The target is elongation factor Tu from Neisseria elongata, possibly a single domain of it.

Target sequence: MQCHIVWDKTWFAGKGRPCPNPVACTLYTQLHLPDGGWSVVPEFSDTPPALPSGESMAEKVYFLVESVPHELLQPGFAFNFMSGGHTVGRCTVIAPSHSG

Starting binder sequence: GKKKILKLLKEVIKVFKENPKDYEGQIKILEEAAKESGEYEKYLKNLIKEFKELVKNSKDEKKKKIQLGLIIVFLGDLAGDESYEYFFDYLLN

Co-folded model of the target and the binder:
């Protein structure tokens, strides 16, 4: 599964920082649900698609711990990109663009 | 409160630096910090449960460090100290 991320421009402006533009790296965030939190791992390609400033595409998204139900990360599922206790973006799970 | 969380963060980092595989020592301190987190206690207890699962079941030491670092950054942010973001990067080295 891939993940489209819309970064919170207001949050990063308040920190004096530009929105992230991850390339060839792995980030880490948490899924925050009423019954708890789970660590989620977006991985970014070395050739990410060209997107407007403040948007990114993770090539892969998955749970850090295998016992968590992967079924939650289905196309159309949306969740907040958390940095600590702060929402810094909005994620939407999407299907890969090709059969591979 | 915030002061107690910051003290516990320094303690867990010290345990990690002295013995990165003293998971019982790390978990004990993290659980104490979760009790101090107010409305986030249940959230943190679940993240600590994930850490415990990784310790028991995973051979991937990097995953264990990642989960420890994520909990540390979250606790630092709750205590108003964002400097632990740099420590998370250090853990991944």
């Amino acid at each position: 599964m891939q993940c489209h991320i819309v970064w919170d421009k207001t949050w990063f402006a308040g920190k004096g920082r530009p929105c992230p533009n991850p390339v060839a790296c792995t980030l880490y965030t948490q899924l925050h649900l009423p019954d708890g939190g789970w660590s989620v791992v977006p991985e970014f390609s070395d050739t990410p698609p060209a997107l407007p400033s403040g948007e990114s595409m993770a090539e892969k998204v998955y749970f850090l711990v295998e016992s968590v139900p992967h079924e939650l990360l289905q196309p159309g599922f949306a969740f907040n990109f958390m940095s600590g206790g702060h929402t810094v973006g909005r994620c939407t799970v999407i299907a890969p663009s090709h059969s591979g | 409160g915030k002061k107690k969380i910051l003290k516990l963060l320094k303690e867990v980092i010290k345990v990690f630096k002295e013995n990165p595989k003293d998971y019982e020592g790390q978990i004990k301190i993290l659980e104490e910090a979760a009790k101090e987190s107010g409305e986030y206690e249940k959230y943190l207890k679940n993240l600590i449960k994930e850490f415990k699962e990784l310790v028991k079941n995973s051979k991937d030491e990097k995953k264990k460090k990642i989960q420890l670092g994520l909990i540390i950054v979250f606790l630092g942010d709750l205590a108003g100290d964002e400097s632990y973001e740099y420590f998370f990067d250090y853990l991944l080295n």

All structures and outcomes here come from a structure prediction model, and real binding may differ.

Step 1 makes the binder substitutions Leu47Met + Asp77Glu + Phe88Tyr, and predicted binding stays about the same. Position 47 moves from the target's Gly37 and Trp38 to its Gln30. The longer Glu77 gives up hydrogen bonds to target Gly85 and His86 and rests against target Gly84, while Tyr88 keeps the contact with target Tyr28. The starting design remains the current lead.

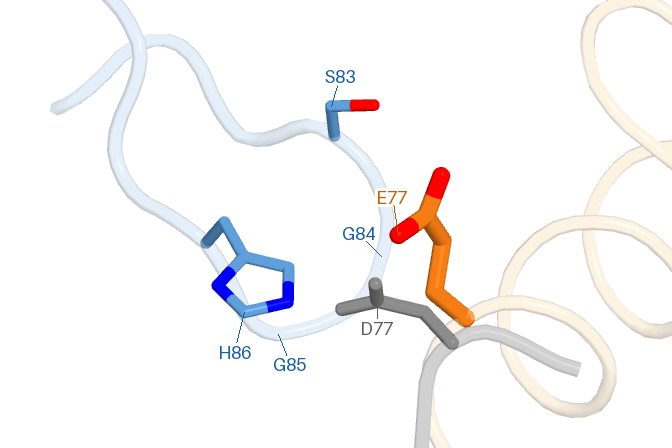
Asp77Glu beside target Ser83, Gly84, Gly85 and His86, with the old side chain gray, the new one orange and the target's residues blue. These views use one predicted model apiece and draw its polar contacts as dashes; the text goes by what most predictions agree on, which may be fewer bonds.

Step 2, Tyr40Lys + Gln67Leu + Glu82Tyr, is expected to make little difference. Loop position 40 has no lasting target contact with either side chain. Leu67 cannot form glutamine's hydrogen bond to target Ser39, and Tyr82 exchanges a salt bridge with target Lys15 for packing and a hydrogen bond with target His86. Gains and losses may cancel, and nothing is kept.

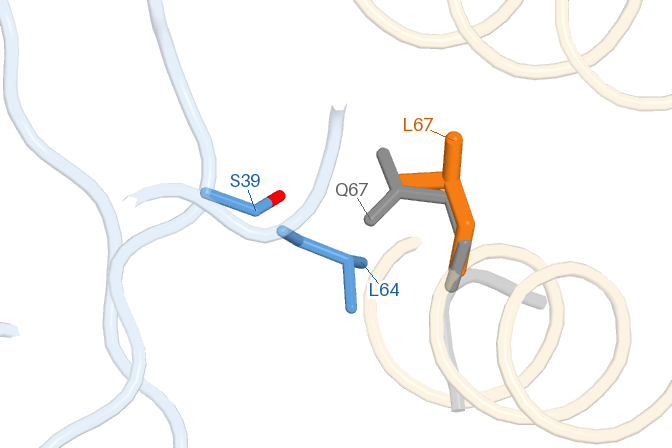
Gln67Leu with target Ser39 and Leu64.

With Tyr43Leu + Leu54Phe + Gln67Tyr in step 3, predicted binding is weaker. In the current lead, Tyr43 lies against target His32, Gly36 and Gly37, while Leu54 and Gln67 both touch target Leu64. Two new rings might crowd that leucine, but the model cannot place this variant reliably, so the cause is uncertain.

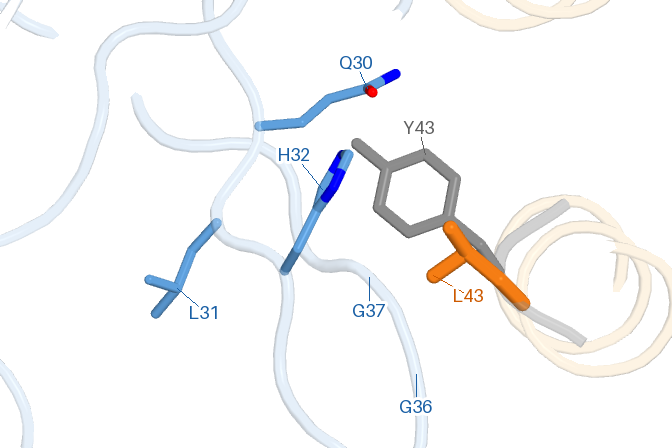
Tyr43Leu near target His32, Gly36 and Gly37.

Step 4 tries Tyr43Phe + Glu50Arg + Glu53Gln, all in helix 3, and the modelled interaction is essentially unchanged. Phe43 still covers target His32, and Gln53 preserves the hydrogen bond to target Ser67. Arg50 stays against target Trp38 and Val65 but loses the bond to the backbone of target Ser39. New bonds from binder Tyr40 and Lys42 to the target backbone may compensate. The current lead stands.

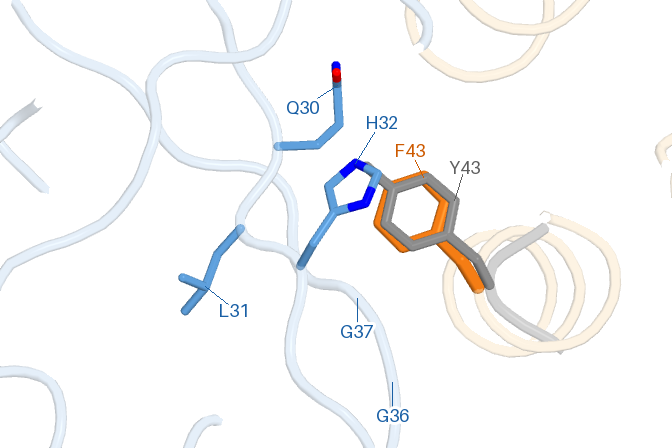
Tyr43Phe among target Gln30, His32, Gly36 and Gly37.

Step 5, Ile66Leu + Gln67Met + Asp77Leu in helix 4, is disfavored by the calculation. Ile66 originally touches target Tyr28, Gln67 hydrogen-bonds to target Ser39, and Asp77 bonds to target Gly85 and His86. Nonpolar replacements plausibly forfeit those bonds, although there is no dependable structure to confirm it.

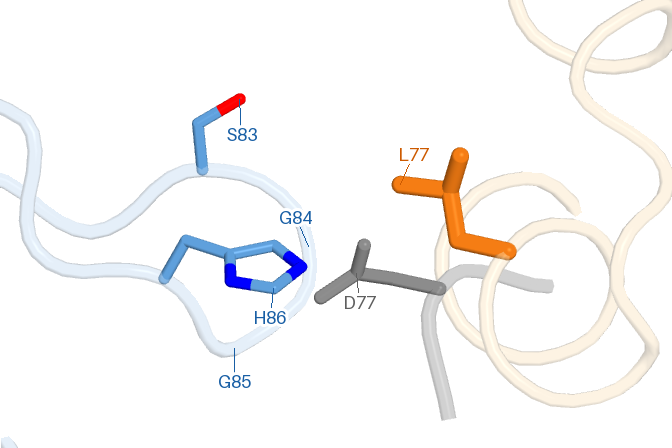
Asp77Leu beside the target stretch from Ser83 to His86.

In step 6, Tyr43Arg + Ile66Leu is expected to hurt. A flexible, charged side chain replaces the ring lying on target His32, and the side chain facing target Tyr28 now branches farther from the backbone. The binder's placement becomes uncertain, and neither substitution can be blamed alone.

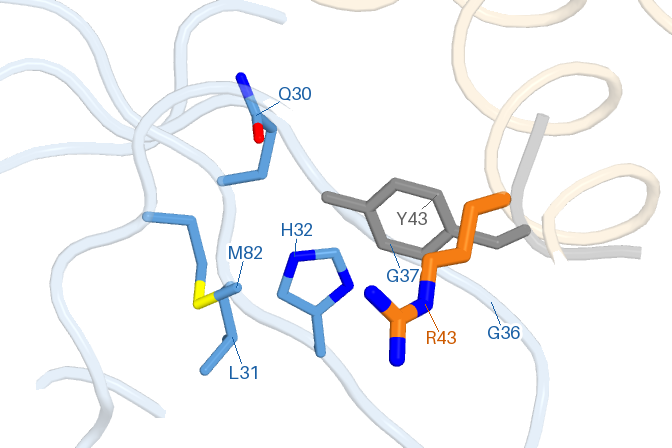
Tyr43Arg with target His32, Gly36, Gly37 and Met82.

Step 7 introduces Asn46Leu + Leu70Lys + Val73Glu, and the modelled interaction gets weaker. Leucine cannot reproduce the hydrogen bond from Asn46 to the backbone of target Gly37. Charges also replace Leu70, which contacts target Tyr28, and Val73, which grazes target Gly84. Burying charge is generally costly, but without a reliable bound structure that explanation is tentative.

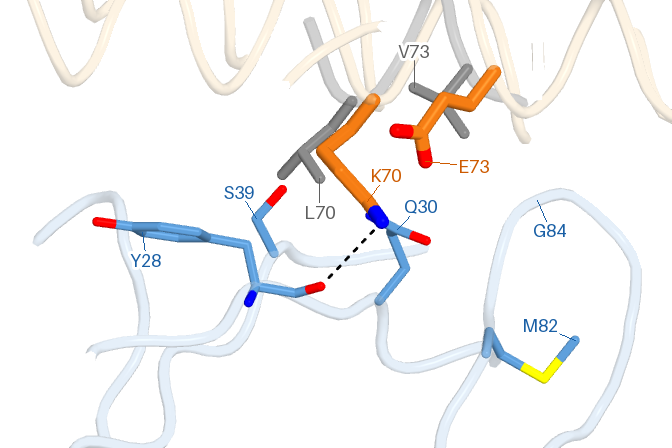
Leu70Lys + Val73Glu near target Tyr28, Gln30, Ser39, Met82 and Gly84.

Step 8, Tyr43Thr + Gln67Asn + Asp77Ser, is expected to give a much stronger binder. Thr43 still touches target His32 and Gly36 and adds a hydrogen bond to the backbone of target Leu33. Asn67 retains the bond to target Ser39, and Ser77 those to target Gly85 and His86. Binder Leu47 and the backbone of Leu70 now reach target Gln30, although the salt bridge to target Lys15 disappears. Together, the shorter side chains may let the helices settle closer while keeping their polar partners. All three are carried forward in the current lead.

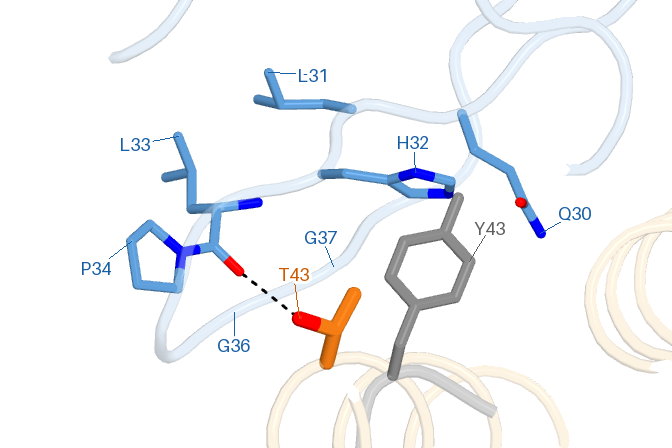
Tyr43Thr with target His32, Leu33, Gly36 and Gly37.

Ile66Phe + Glu82Leu, in step 9, makes predicted binding far weaker. In the current lead, Ile66 fits against target Tyr28 and Leu64, and Glu82 hydrogen-bonds to target His86. The ring may be too bulky for the first site, and leucine cannot supply the bond at the second. No trustworthy arrangement emerges to distinguish these possibilities.

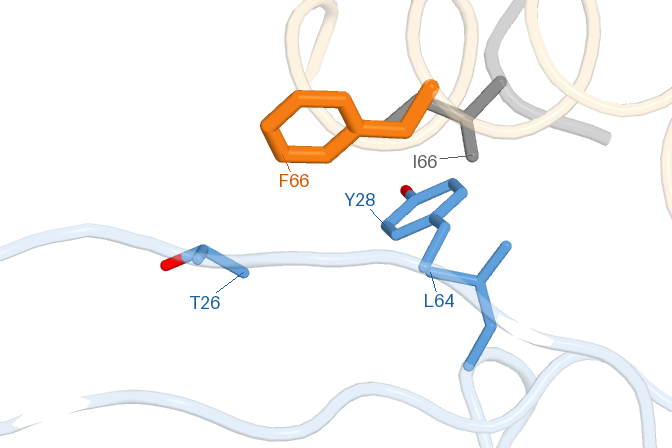
Ile66Phe beside target Thr26, Tyr28 and Leu64.

Step 10 tests Asn46Tyr + Leu47Lys, which the calculation strongly disfavors. Tyr46 touches target Asp35 in place of Gly37. Lys47 leaves target Gly37 and Trp38 to hydrogen-bond with target Gln30 and His32. Meanwhile, the bonds from binder Thr43, Leu70 and Glu85 to target Leu33, Gln30 and Ser83, respectively, vanish. The new bonds seem to come at the expense of the wider fit.

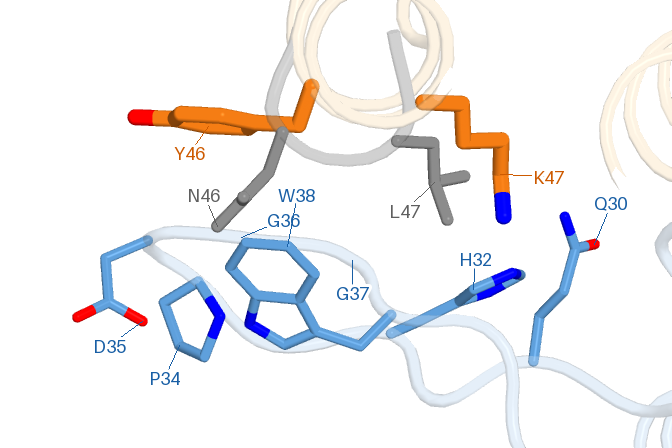
Asn46Tyr + Leu47Lys with target Gln30, His32, Asp35, Gly36, Gly37 and Trp38.

With Asn46Ser + Lys62Phe in step 11, the modelled interaction gets stronger. Ser46 stays against target Gly36 and Gly37 and gains a hydrogen bond to the latter's backbone, which a glycine leaves accessible. In helix 4, Phe62 lies against target Tyr28, a ring that lysine only brushed. Either substitution could account for the gain, and both join the current lead.

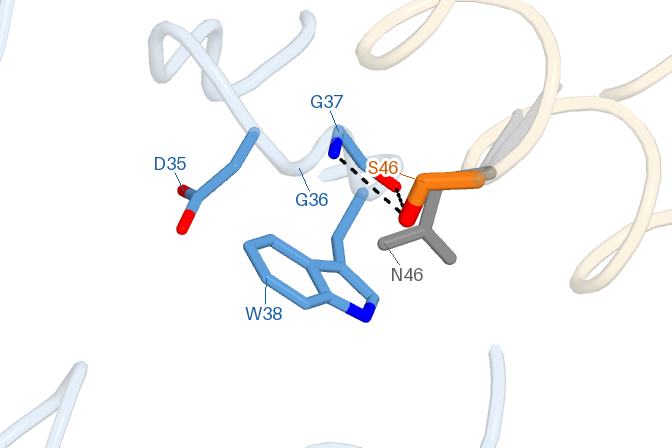
Asn46Ser along target Asp35, Gly36, Gly37 and Trp38.

Step 12, Thr43Tyr + Ile66Val, is expected to yield a weaker binder. Tyr43 regains target Gly37 but loses the hydrogen bond to target Leu33, and binder Leu47 and Phe74 slip off target Trp38 and His32, respectively. Val66 keeps target Tyr28 and adds target Leu64. The contacts point toward the large tyrosine as the problem, though the pair does not isolate it.

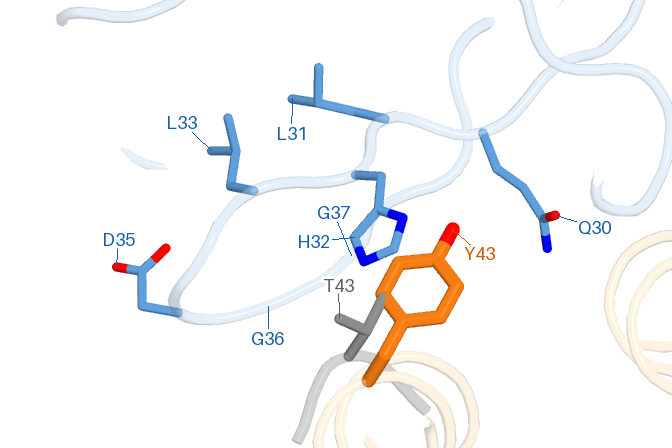
Thr43Tyr near target His32, Leu33, Gly36 and Gly37.

In step 13, Glu50Gln + Lys63Ile leaves predicted binding roughly level. Gln50 keeps the packing against target Trp38 and Val65 and the backbone bond to target Ser39, losing the bond to that serine's side chain. Ile63 touches target Leu64 as lysine did. Neither charge appears essential, but the substitutions are not adopted.

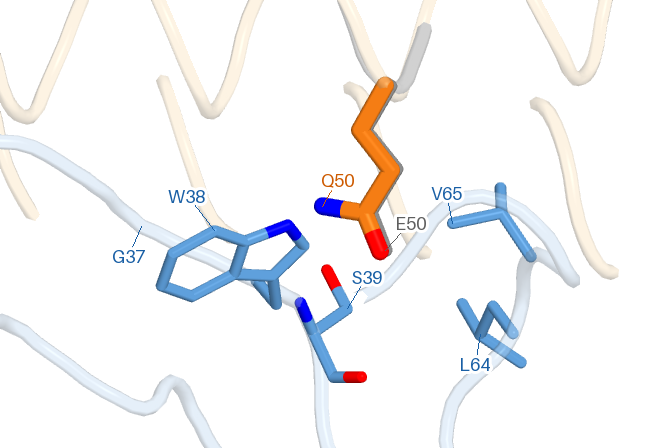
Glu50Gln with target Trp38, Ser39 and Val65.

Step 14 makes Glu53His + Ile71Tyr, and predicted binding is weaker. His53 rests on target Val65 instead of hydrogen-bonding to target Ser67. Tyr71, despite its size, only skims target Gln30, as isoleucine did. Farther along the interface, binder Lys42 loses target Asp35 and Thr43 loses its bond to target Leu33, suggesting that helix 3 sits differently.

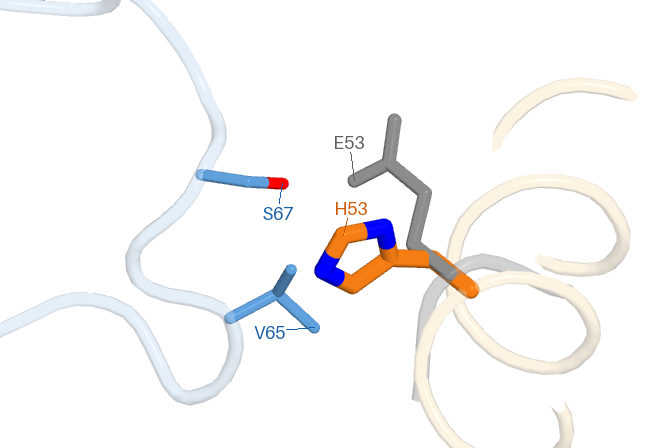
Glu53His beside target Val65 and Ser67.

Lys42Glu + Ile71Leu + Phe74His, in step 15, is expected to hurt considerably. Glu42 no longer contacts target Asp35, perhaps because like charges repel. The more polar His74 touches target Gly84, whereas phenylalanine covered target His32 and Gly85. Leu71 remains marginal at target Gln30, and binder Thr43 again loses its bond to target Leu33.

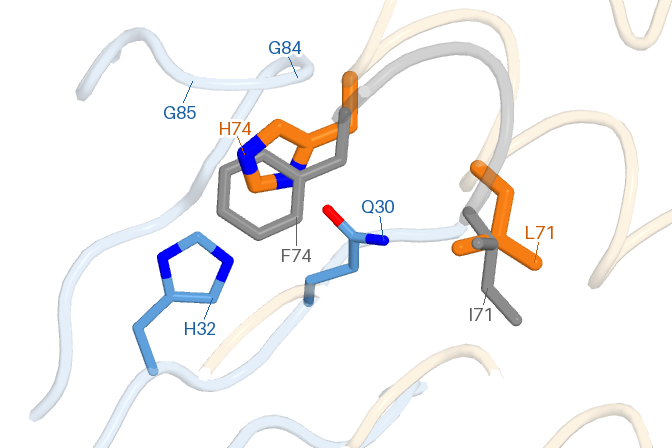
Ile71Leu + Phe74His with target Gln30, His32, Gly84 and Gly85.

Step 16 brings Leu54Trp + Ile71Thr + Glu82Asn, and the modelled interaction gets much weaker. The local contacts do not explain this: Trp54 adds target Leu64 to Val65, Thr71 hardly meets the target, and Asn82 keeps the bond to target His86. The cost may be indirect, since binder Leu70 loses its backbone bond to target Gln30 and Phe88 leaves target Tyr28.

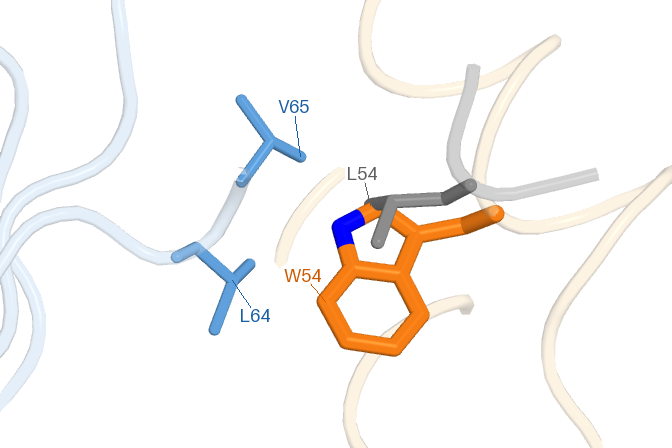
Leu54Trp next to target Leu64 and Val65.

Step 17, Ile66Val + Glu82Asp + Leu92Ile, is favored by the calculation. Val66 touches target Leu64 as well as Tyr28. In helix 5, the shorter Asp82 maintains packing and hydrogen bonding with target His86, and Ile92 settles against target Tyr28, which leucine scarcely reached. These conservative changes may refine the hydrophobic fit, and all three enter the current lead.

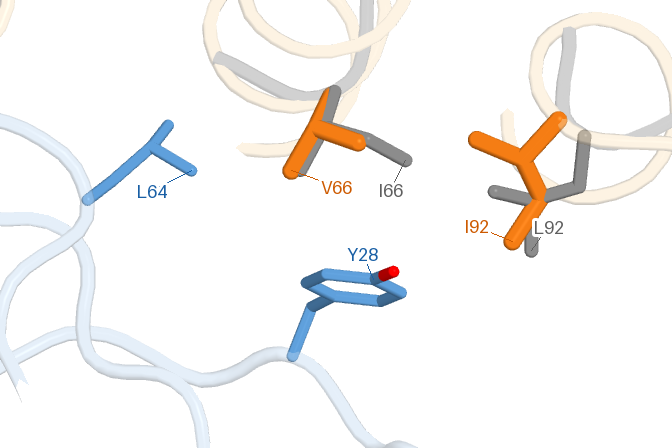
Ile66Val + Leu92Ile with target Tyr28 and Leu64.

With Thr43Tyr + Val66Trp in step 18, predicted binding is far weaker. Tyr43 again lacks the bond to target Leu33, and binder Ser46 and Leu47 lose their packing against target Gly37 and Trp38, respectively. Trp66 keeps target Tyr28 but not Leu64, while binder Phe62 comes away from that tyrosine. The two large rings probably displace their neighbors.

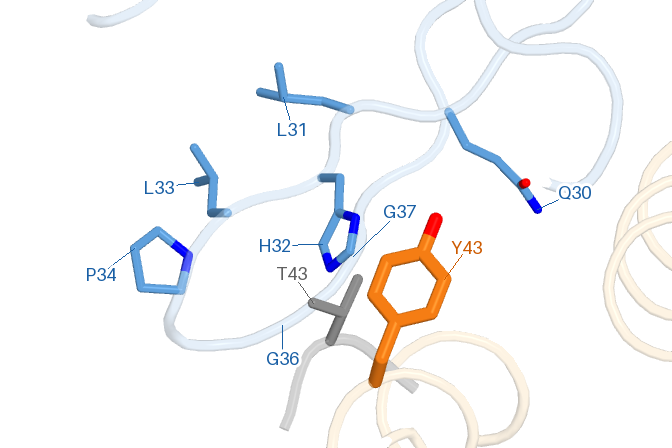
Thr43Tyr among target His32, Leu33, Pro34, Gly36 and Gly37.

The best design overall comes from step 17 and carries Tyr43Thr + Asn46Ser + Lys62Phe + Ile66Val + Gln67Asn + Asp77Ser + Glu82Asp + Leu92Ile. It is expected to be a much stronger binder than the start, and its interface is predicted with confidence.

Final binder sequence: GKKKILKLLKEVIKVFKENPKDYEGQIKILEEAAKESGEYEKTLKSLIKEFKELVKNSKDEFKKKVNLGLIIVFLGSLAGDDSYEYFFDYLIN

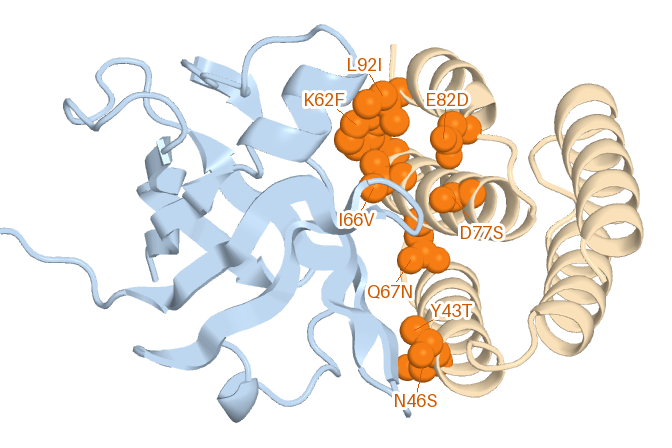
The whole final complex, with the target pale blue, the binder pale orange and side chains that differ from the start as orange spheres.

Against this target, the predictions favor short polar side chains at several hydrogen-bonding sites. Binder Thr43, Ser46 and Ser77 bond to the backbone of target Leu33, Gly37 and Gly85, respectively, and Asn67 bonds to target Ser39. Binder Glu50, Glu53, Asp82 and Glu85 extend the network to target Ser39, Ser67, His86 and Ser83, in that order. Negative charge seems dispensable at binder positions 50 and 53.

The predictions also favor hydrophobic packing around target Tyr28, supplied by binder Phe62, Val66, Leu70, Phe88 and Ile92, with a compact, beta-branched side chain at 66. Nonpolar residues likewise suit binder position 47, against target Gln30 and Trp38, and position 74, against target His32, Gly84 and Gly85.

Disfavored designs include those that return binder position 43 to tyrosine, put rings at 46, 54 or 66, place lysine at 47 or 70, or set an acid opposite target Asp35. Because every substitution comes with others, these cautions are inferences from combinations. Overall, the calculation appears to prefer a close fit that preserves the hydrogen bonds to target Leu33 and Gln30 over added bulk that disturbs them.